Student: The target is a GFA family protein from Pseudomonadota: MLTGSCHCGRLNWRFDGAPHEATICNCSVCRRYGVIWIYGYEADGVSVTGDSRIYKTDRARLEFHFCPDCGCITAWRMAEATADGRRRMAVNLRLTEDQDVIRTIPLGRYDGLHETGEMKRDGRMVADLMP

The starting binder is a nanobody, numbered sequentially along its chain: EVQLVESGGGLVQPGGSLRLSCAASGSSFSWADLAWYRQAPGKGRELVAGIDFQGKPYYADSVKGRFTISRDNAKNTLYLQMNSLRPEDTAVYYCAFDPIFPADSDDYLYWGQGTLVTVSS

Predicted starting complex, target first:
């Protein structure tokens, strides 16, 4: 199980088990935040606590949750449930205190900019994005 | 461009089996929720089975115990094994792909062209 928090401690997330992979996305929102995502379903392996502020464009399916005090981007959550009634959710892996544990997680690359989805892996791990 | 191509449909007797496949190009299935829907003549499109990106399946009540959904992310392919087929399973079966997209694009469900399954004596 991993946990993470924004810098000031107001928002916290929990991720059950060990993530098999983490994702970086090149879309306009994600590249600006510099986020590493790990995915799950709200209340089914992933949860966020604390009062967040939401950034969402009018037609976007995703709600981006950030700390109103320190500004850390913490999670995204789908605005609507999937067909099975769950909401997809991701949390920002960079926010975990367990920095040693995450270093060997493989990186996936997601093309959100051109909407072509998962890209070929290039062999990098989370450690390659860290000093 | 995401493209989905279903195959494996055909004519089968009641009690028979078929295996449907859906191959994707232009995007990977790894980060997507996948599903099979079907549409019988004169009816609306209905969910048959889905499988989440972690491999957890779910089924419509009408097919539980008879159909099995599975995914092979390395081959970018979704499957539906249909056993103990009944005449009421006759429909065009569609593969559906719901990728995770960031906020600055429209998110939408991609559909294949469909494959016809006919169950009759």
């Amino acid at each position: 199980m991993l946990t993470g928090s924004c810098h000031c401690g107001r928002l916290n997330w929990r991720f059950d088990g060990a993530p098999h992979e983490a994702t970086i996305c090149n879309c306009s929102v994600c590249r600006r935040y510099g986020v590493i995502w790990i995915y799950g379903y709200e209340a089914d392996g992933v949860s966020v606590t604390g009062d967040s502020r939401i950034y969402k464009t009018d037609r976007a399916r995703l709600e981006f949750h950030f700390c109103p005090d320190c500004g850390c981007i913490t999670a995204w959550r789908m605005a609507e449930a999937t067909a099975d009634g769950r909401r997809r959710m991701a949390v920002n892996l960079r926010l975990t205190e367990d920095q040693d544990v995450i270093r060997t997680i493989p990186l996936g690359r997601y093309d959100g900019l051109h909407e072509t989805g998962e890209m070929k892996r290039d062999g990098r791990m989370v450690a390659d994005l860290m000093p | 461009e995401v493209q989905l191509v279903e195959s494996g449909g055909g004519l089968v007797q009641p009690g028979g089996s078929l295996r449907l496949s859906c191959a994707a190009s232009g995007s990977s299935f790894s980060w997507a929720d996948l599903a099979w829907y079907r549409q019988a003549p004169g009816k609306g499109r209905e969910l048959v089975a889905g499988i989440d990106f972690q491999g957890k399946p779910y089924y419509a009540d009408s097919v539980k115990g008879r159909f099995t959904i599975s995914r092979d992310n390395a081959k970018n392919t979704l499957y539906l094994q249909m056993n103990s087929l009944r005449p009421e399973d006759t429909a065009v079966y569609y593969c559906a792909f719901d990728p995770i997209f960031p906020a600055d694009s429209d998110d939408y469900l991609y559909w294949g062209q469909g494959t016809l399954v006919t169950v009759s004596s």

Tutor: All structures here are predicted, and each outcome is computed from the modelled interface, not measured.

Student: What does K56->W do in the binder's CDR2?

Tutor: It is predicted to be harmful. K56 forms a salt bridge with target D44, despite lying near the positive R86. Tryptophan cannot supply that charge, and the variant has no reliable pose, so the cause stays uncertain.

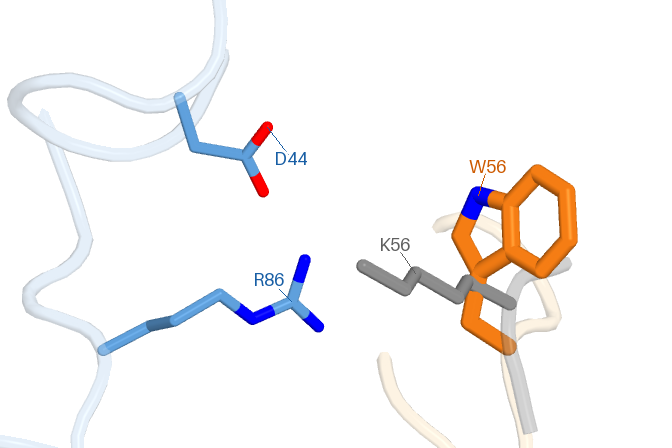
K56->W near target D44 and R86, with the old side chain gray, the new one orange and target residues blue. Only one of the repeated predictions is pictured each time, with dashes for its possible hydrogen bonds; the text follows the consensus of the predictions, so the two can differ.

Student: And F53->Q, in the same loop?

Tutor: It ranks about the same. F53 rests on target strand residues Y39, G40 and Y41. In a different pose, glutamine hydrogen-bonds to R88 and the Y39 backbone, perhaps making up for the lost ring.

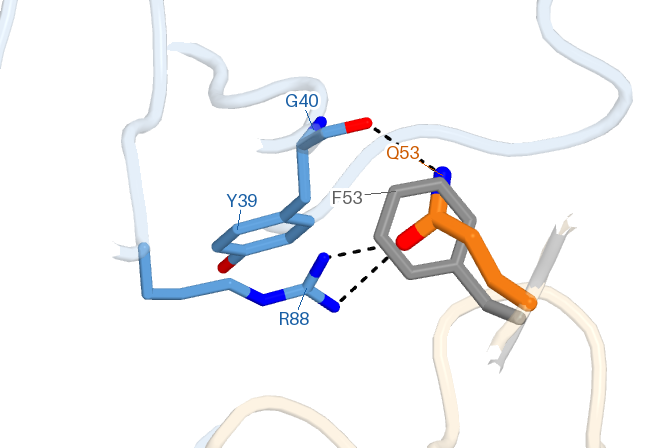
F53->Q near target Y39, G40 and R88, with the old binder laid onto the new pose.

Student: What about F53->T?

Tutor: The predicted effect is negative. Threonine makes no lasting target contact, and some CDR3 contacts rearrange. It is probably too short to reach the strand that phenylalanine and glutamine both touch.

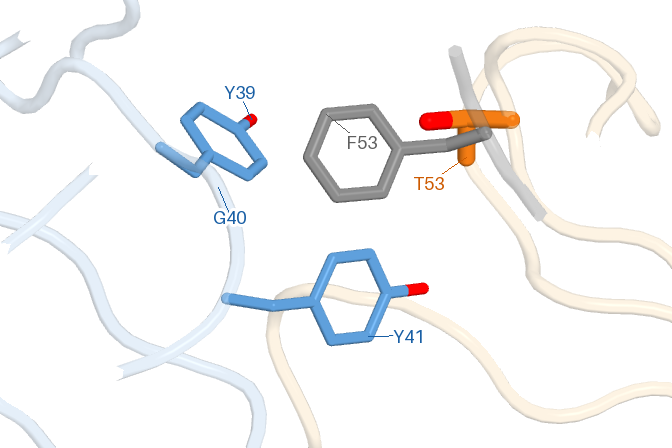
F53->T near target Y39, G40 and Y41.

Student: How does I100->V fare in CDR3?

Tutor: It is predicted to be harmless, with no gain. Valine keeps isoleucine's packing against target W76 and R88, but loses Y39 and the backbone hydrogen bond to Y110. A smaller hydrophobic group seems sufficient.

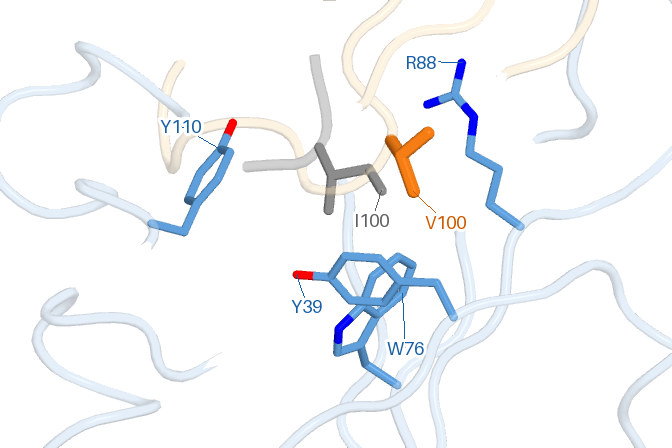
I100->V near target Y39, W76, R88 and Y110.

Student: What if D52->F and Y58->I come together in CDR2?

Tutor: The predicted effect is neutral. Binder position 52 gives up target Y41 and a salt bridge with R86, packing instead on A83 and D84, which I58 touches as Y58 did. New backbone hydrogen bonds elsewhere may compensate.

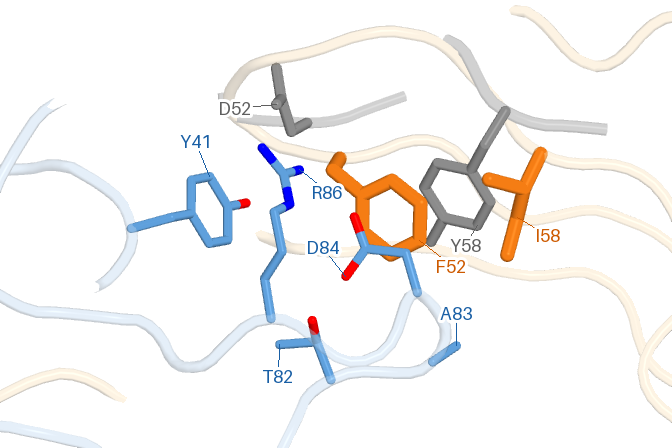
D52->F and Y58->I near target Y41, T82, A83, D84 and R86.

Student: And D33->A in CDR1?

Tutor: That ranks far lower, and no trustworthy pose emerges. D33 hydrogen-bonds to target Y41 and forms a salt bridge with R88. Alanine can do neither, which suggests that this carboxylate anchors the binder.

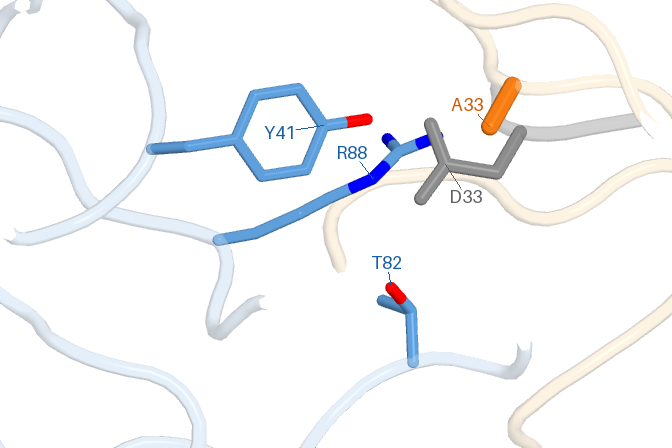
D33->A near target Y41, T82 and R88.

Student: What does F101->P do in CDR3?

Tutor: It is predicted to boost binding greatly, and becomes the best design so far. Phenylalanine lies against the charged target E115, whereas proline packs on the hydrophobic L62 and M78. Those partners probably suit a nonpolar ring better, and proline may also stiffen the loop.

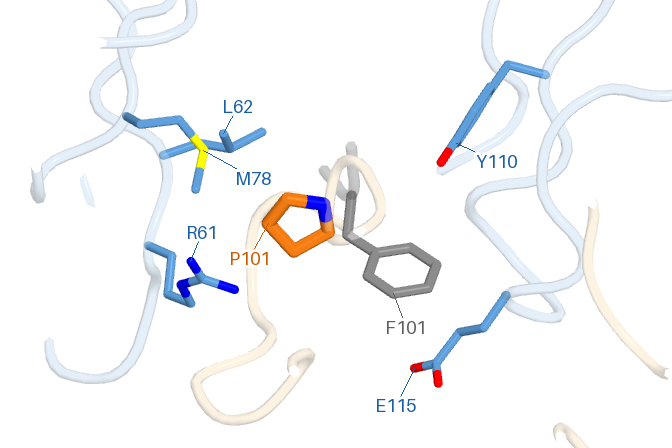
F101->P near target R61, L62, M78, Y110 and E115.

Student: Keeping P101, what about P102->S with D106->P?

Tutor: The pair is predicted to be helpful, and both are carried forward. Binder position 102 moves from target E115 to C27 and G112, where serine hydrogen-bonds to the G112 backbone. P106 only grazes R59, losing the aspartate's salt bridge and backbone bond. The serine's new bond may outweigh that, but neither change is tested alone.

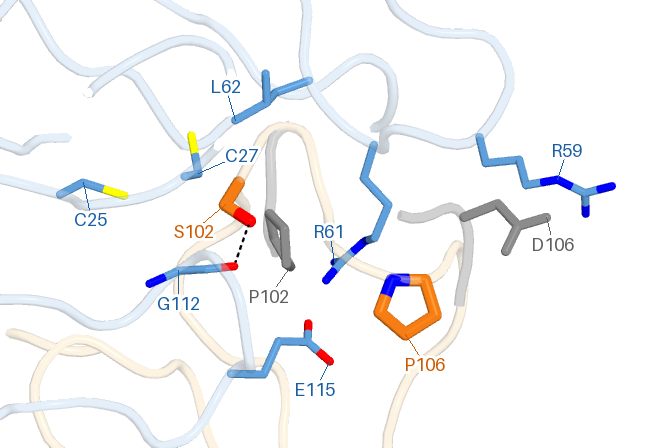
P102->S and D106->P near target C27, R59, R61, G112 and E115.

Student: Next, D98->Y in that loop?

Tutor: It ranks higher and joins the best design so far. D98's salt bridge with target R61 gives way to tyrosine packing on loop residues T82 and A83. Binder D33 and Y58 also gain hydrogen bonds to that loop, so a snugger fit there may be worth more than the charge pair.

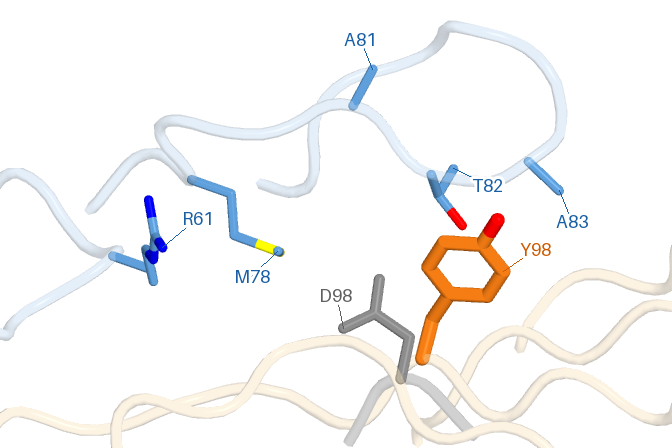
D98->Y near target R61, M78, A81, T82 and A83.

Student: On that design, what does S30->R do in CDR1?

Tutor: Predicted binding is about unchanged. Serine hydrogen-bonds to target E118. Arginine forms salt bridges with E21 and E118 but sits near the positive R121, which may cancel the benefit.

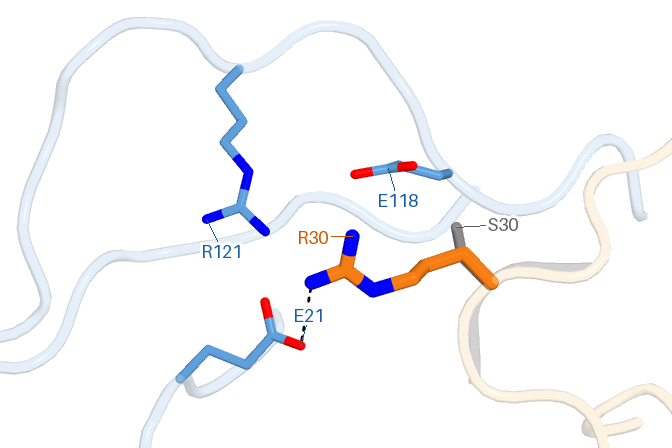
S30->R near target E21, E118 and R121.

Student: And I100->Q?

Tutor: The predicted effect is neutral. Glutamine loses isoleucine's packing on target W76, but hydrogen-bonds to Y39 and R88 and keeps the backbone bond to Y110. This site apparently accepts polar bonding as well as hydrophobic packing.

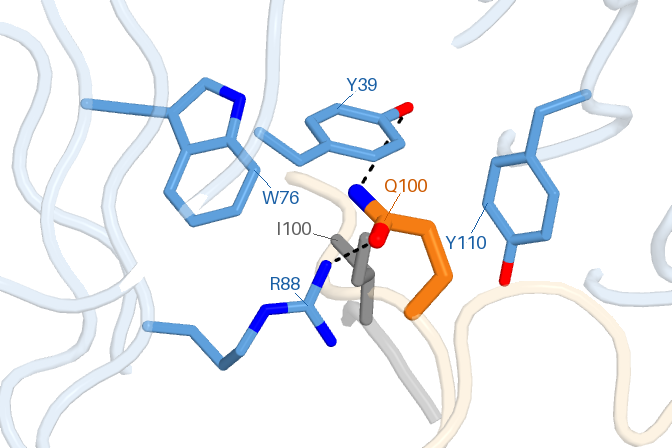
I100->Q near target Y39, W76, R88 and Y110.

Student: How about W31->Y in CDR1?

Tutor: It ranks level with the best design so far. Tyrosine preserves tryptophan's hydrogen bonds to target E21 and R88 and its packing on Y39, Y110 and E118. The lost contacts with T23, G108 and R109 seem dispensable.

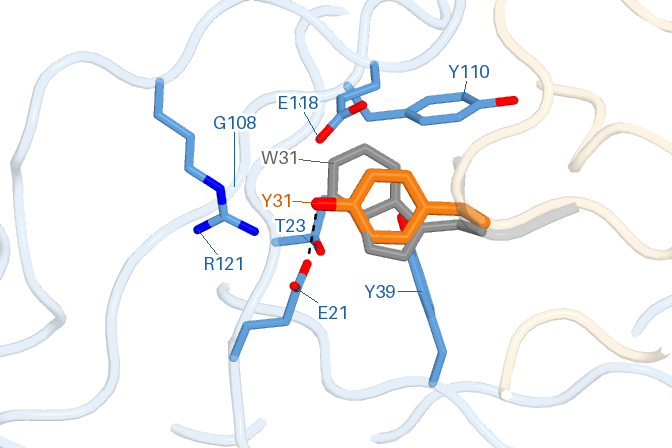
W31->Y near target E21, T23, Y39, G108, Y110 and E118.

Student: What of the binder's S28->R in CDR1 with A103->Q in CDR3?

Tutor: Together they are predicted to diminish binding. Arginine keeps target G117 but trades E118 for a hydrogen bond to Y110. Glutamine keeps alanine's contact with V29 and adds a bond to T57. Binder S27 and S30 lose contacts, so CDR1 may be disturbed, though the blame cannot be assigned to either change.

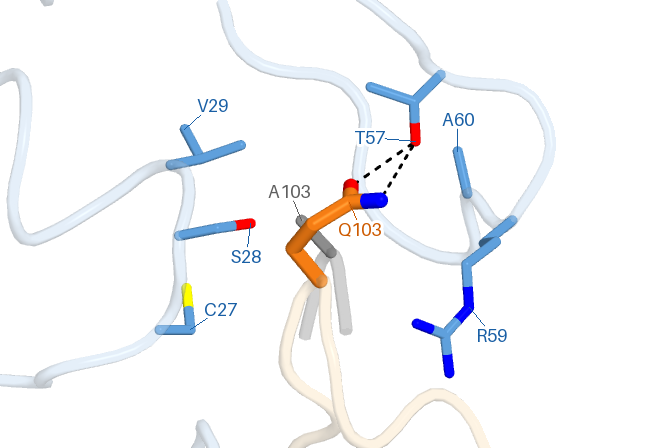
A103->Q near target C27, S28, V29, T57 and R59.

Student: And S27->G in CDR1?

Tutor: It is predicted to be harmless. Serine hydrogen-bonds to the backbone of target E115 and packs on T116, while glycine hardly reaches either. Those contacts apparently contribute little.

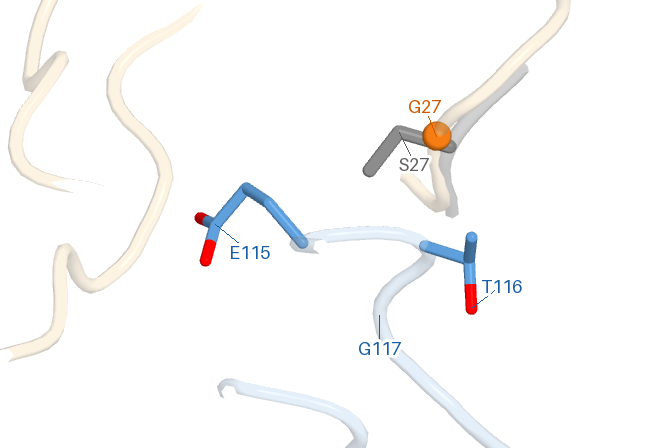
S27->G near target E115, T116 and G117.

Student: What does F53->Y do?

Tutor: The ranking stays about the same. Like phenylalanine, tyrosine packs on target Y39, Y41 and R88. It loses G40 and a backbone bond to Y41 but bonds to the Y39 backbone, seemingly an even trade.

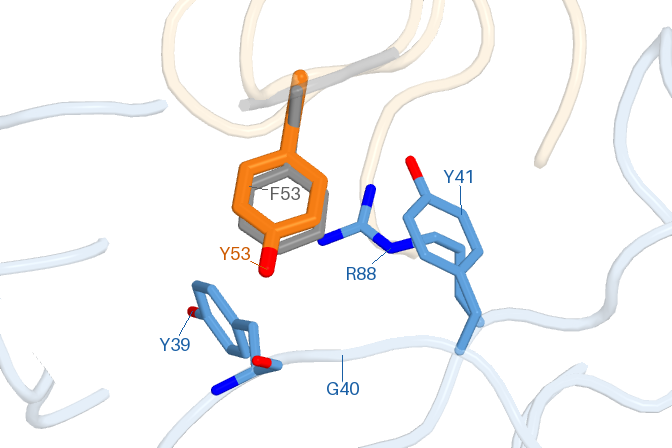
F53->Y near target Y39, G40, Y41 and R88.

Student: And the binder's S28->T?

Tutor: Its predicted effect is neutral. Serine's packing on target G117 and E118 becomes a hydrogen bond to the E118 backbone. Either small hydroxyl side chain seems to fit.

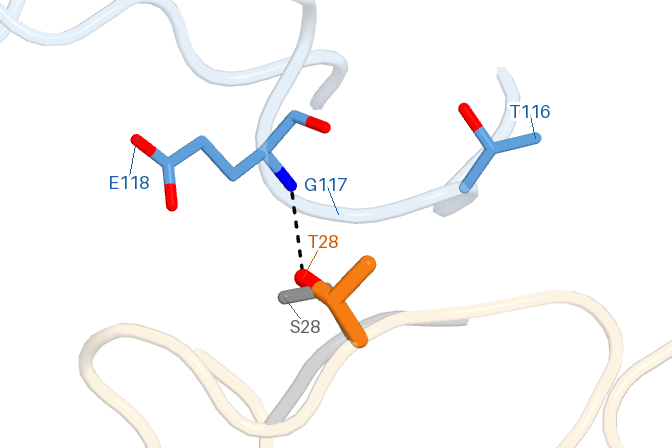
S28->T near target T116, G117 and E118.

Student: What about Y98->N with S102->W?

Tutor: That variant ranks lower. Asparagine scarcely touches target T82 and loses A83, and binder D33 loses its bond to T82. Tryptophan adds packing on Y110 and E115 but drops serine's bond to the G112 backbone. Either loss could be responsible.

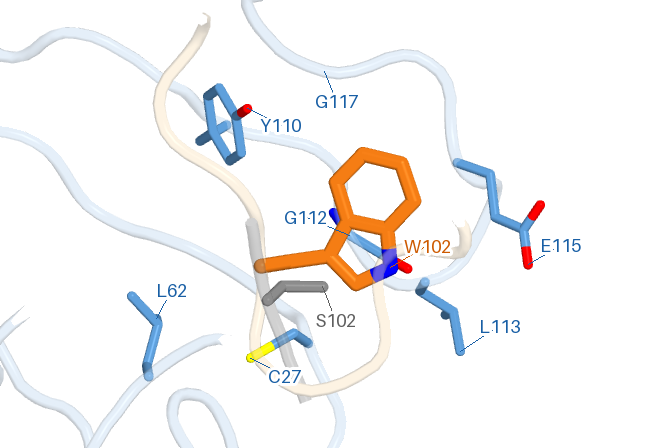
S102->W near target C27, L62, Y110, G112 and E115.

Student: Which design is best overall?

Tutor: The one carrying D98->Y, F101->P, P102->S and D106->P, all in CDR3. It ranks far higher than the start, with a confidently predicted interface: EVQLVESGGGLVQPGGSLRLSCAASGSSFSWADLAWYRQAPGKGRELVAGIDFQGKPYYADSVKGRFTISRDNAKNTLYLQMNSLRPEDTAVYYCAFYPIPSADSPDYLYWGQGTLVTVSS

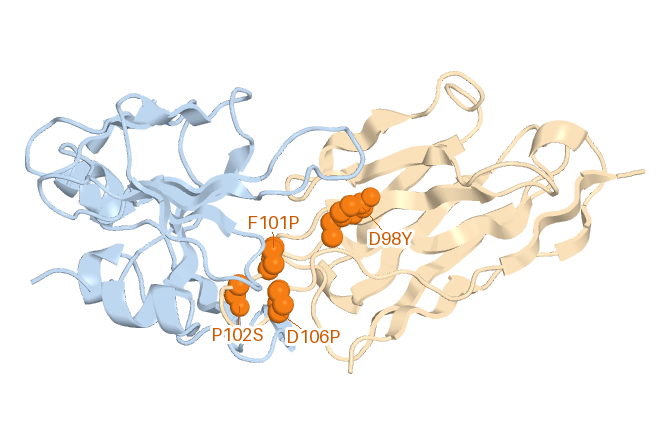
The final complex, with the target pale blue, the binder pale orange and side chains that differ from the start as orange spheres.

Student: So what does this target want from a binder?

Tutor: The predictions favor an aspartate at binder position 33, facing target Y41 and R88, and a side chain at 53 long enough to reach Y39. Tryptophan or tyrosine at 31 covers target E21, Y39 and Y110. In CDR3 they favor tyrosine at 98 against target T82 and A83, proline at 101 against L62 and M78, and serine at 102 bonding to G112, paired with proline at 106. Binder position 100 accepts isoleucine, valine or glutamine, while 27 and 30 tolerate the changes tried.

They disfavor alanine at 33, threonine at 53 and tryptophan in place of K56, along with the binder pairs R28 with Q103 and N98 with W102. Extra salt bridges alone do not assure better predicted binding.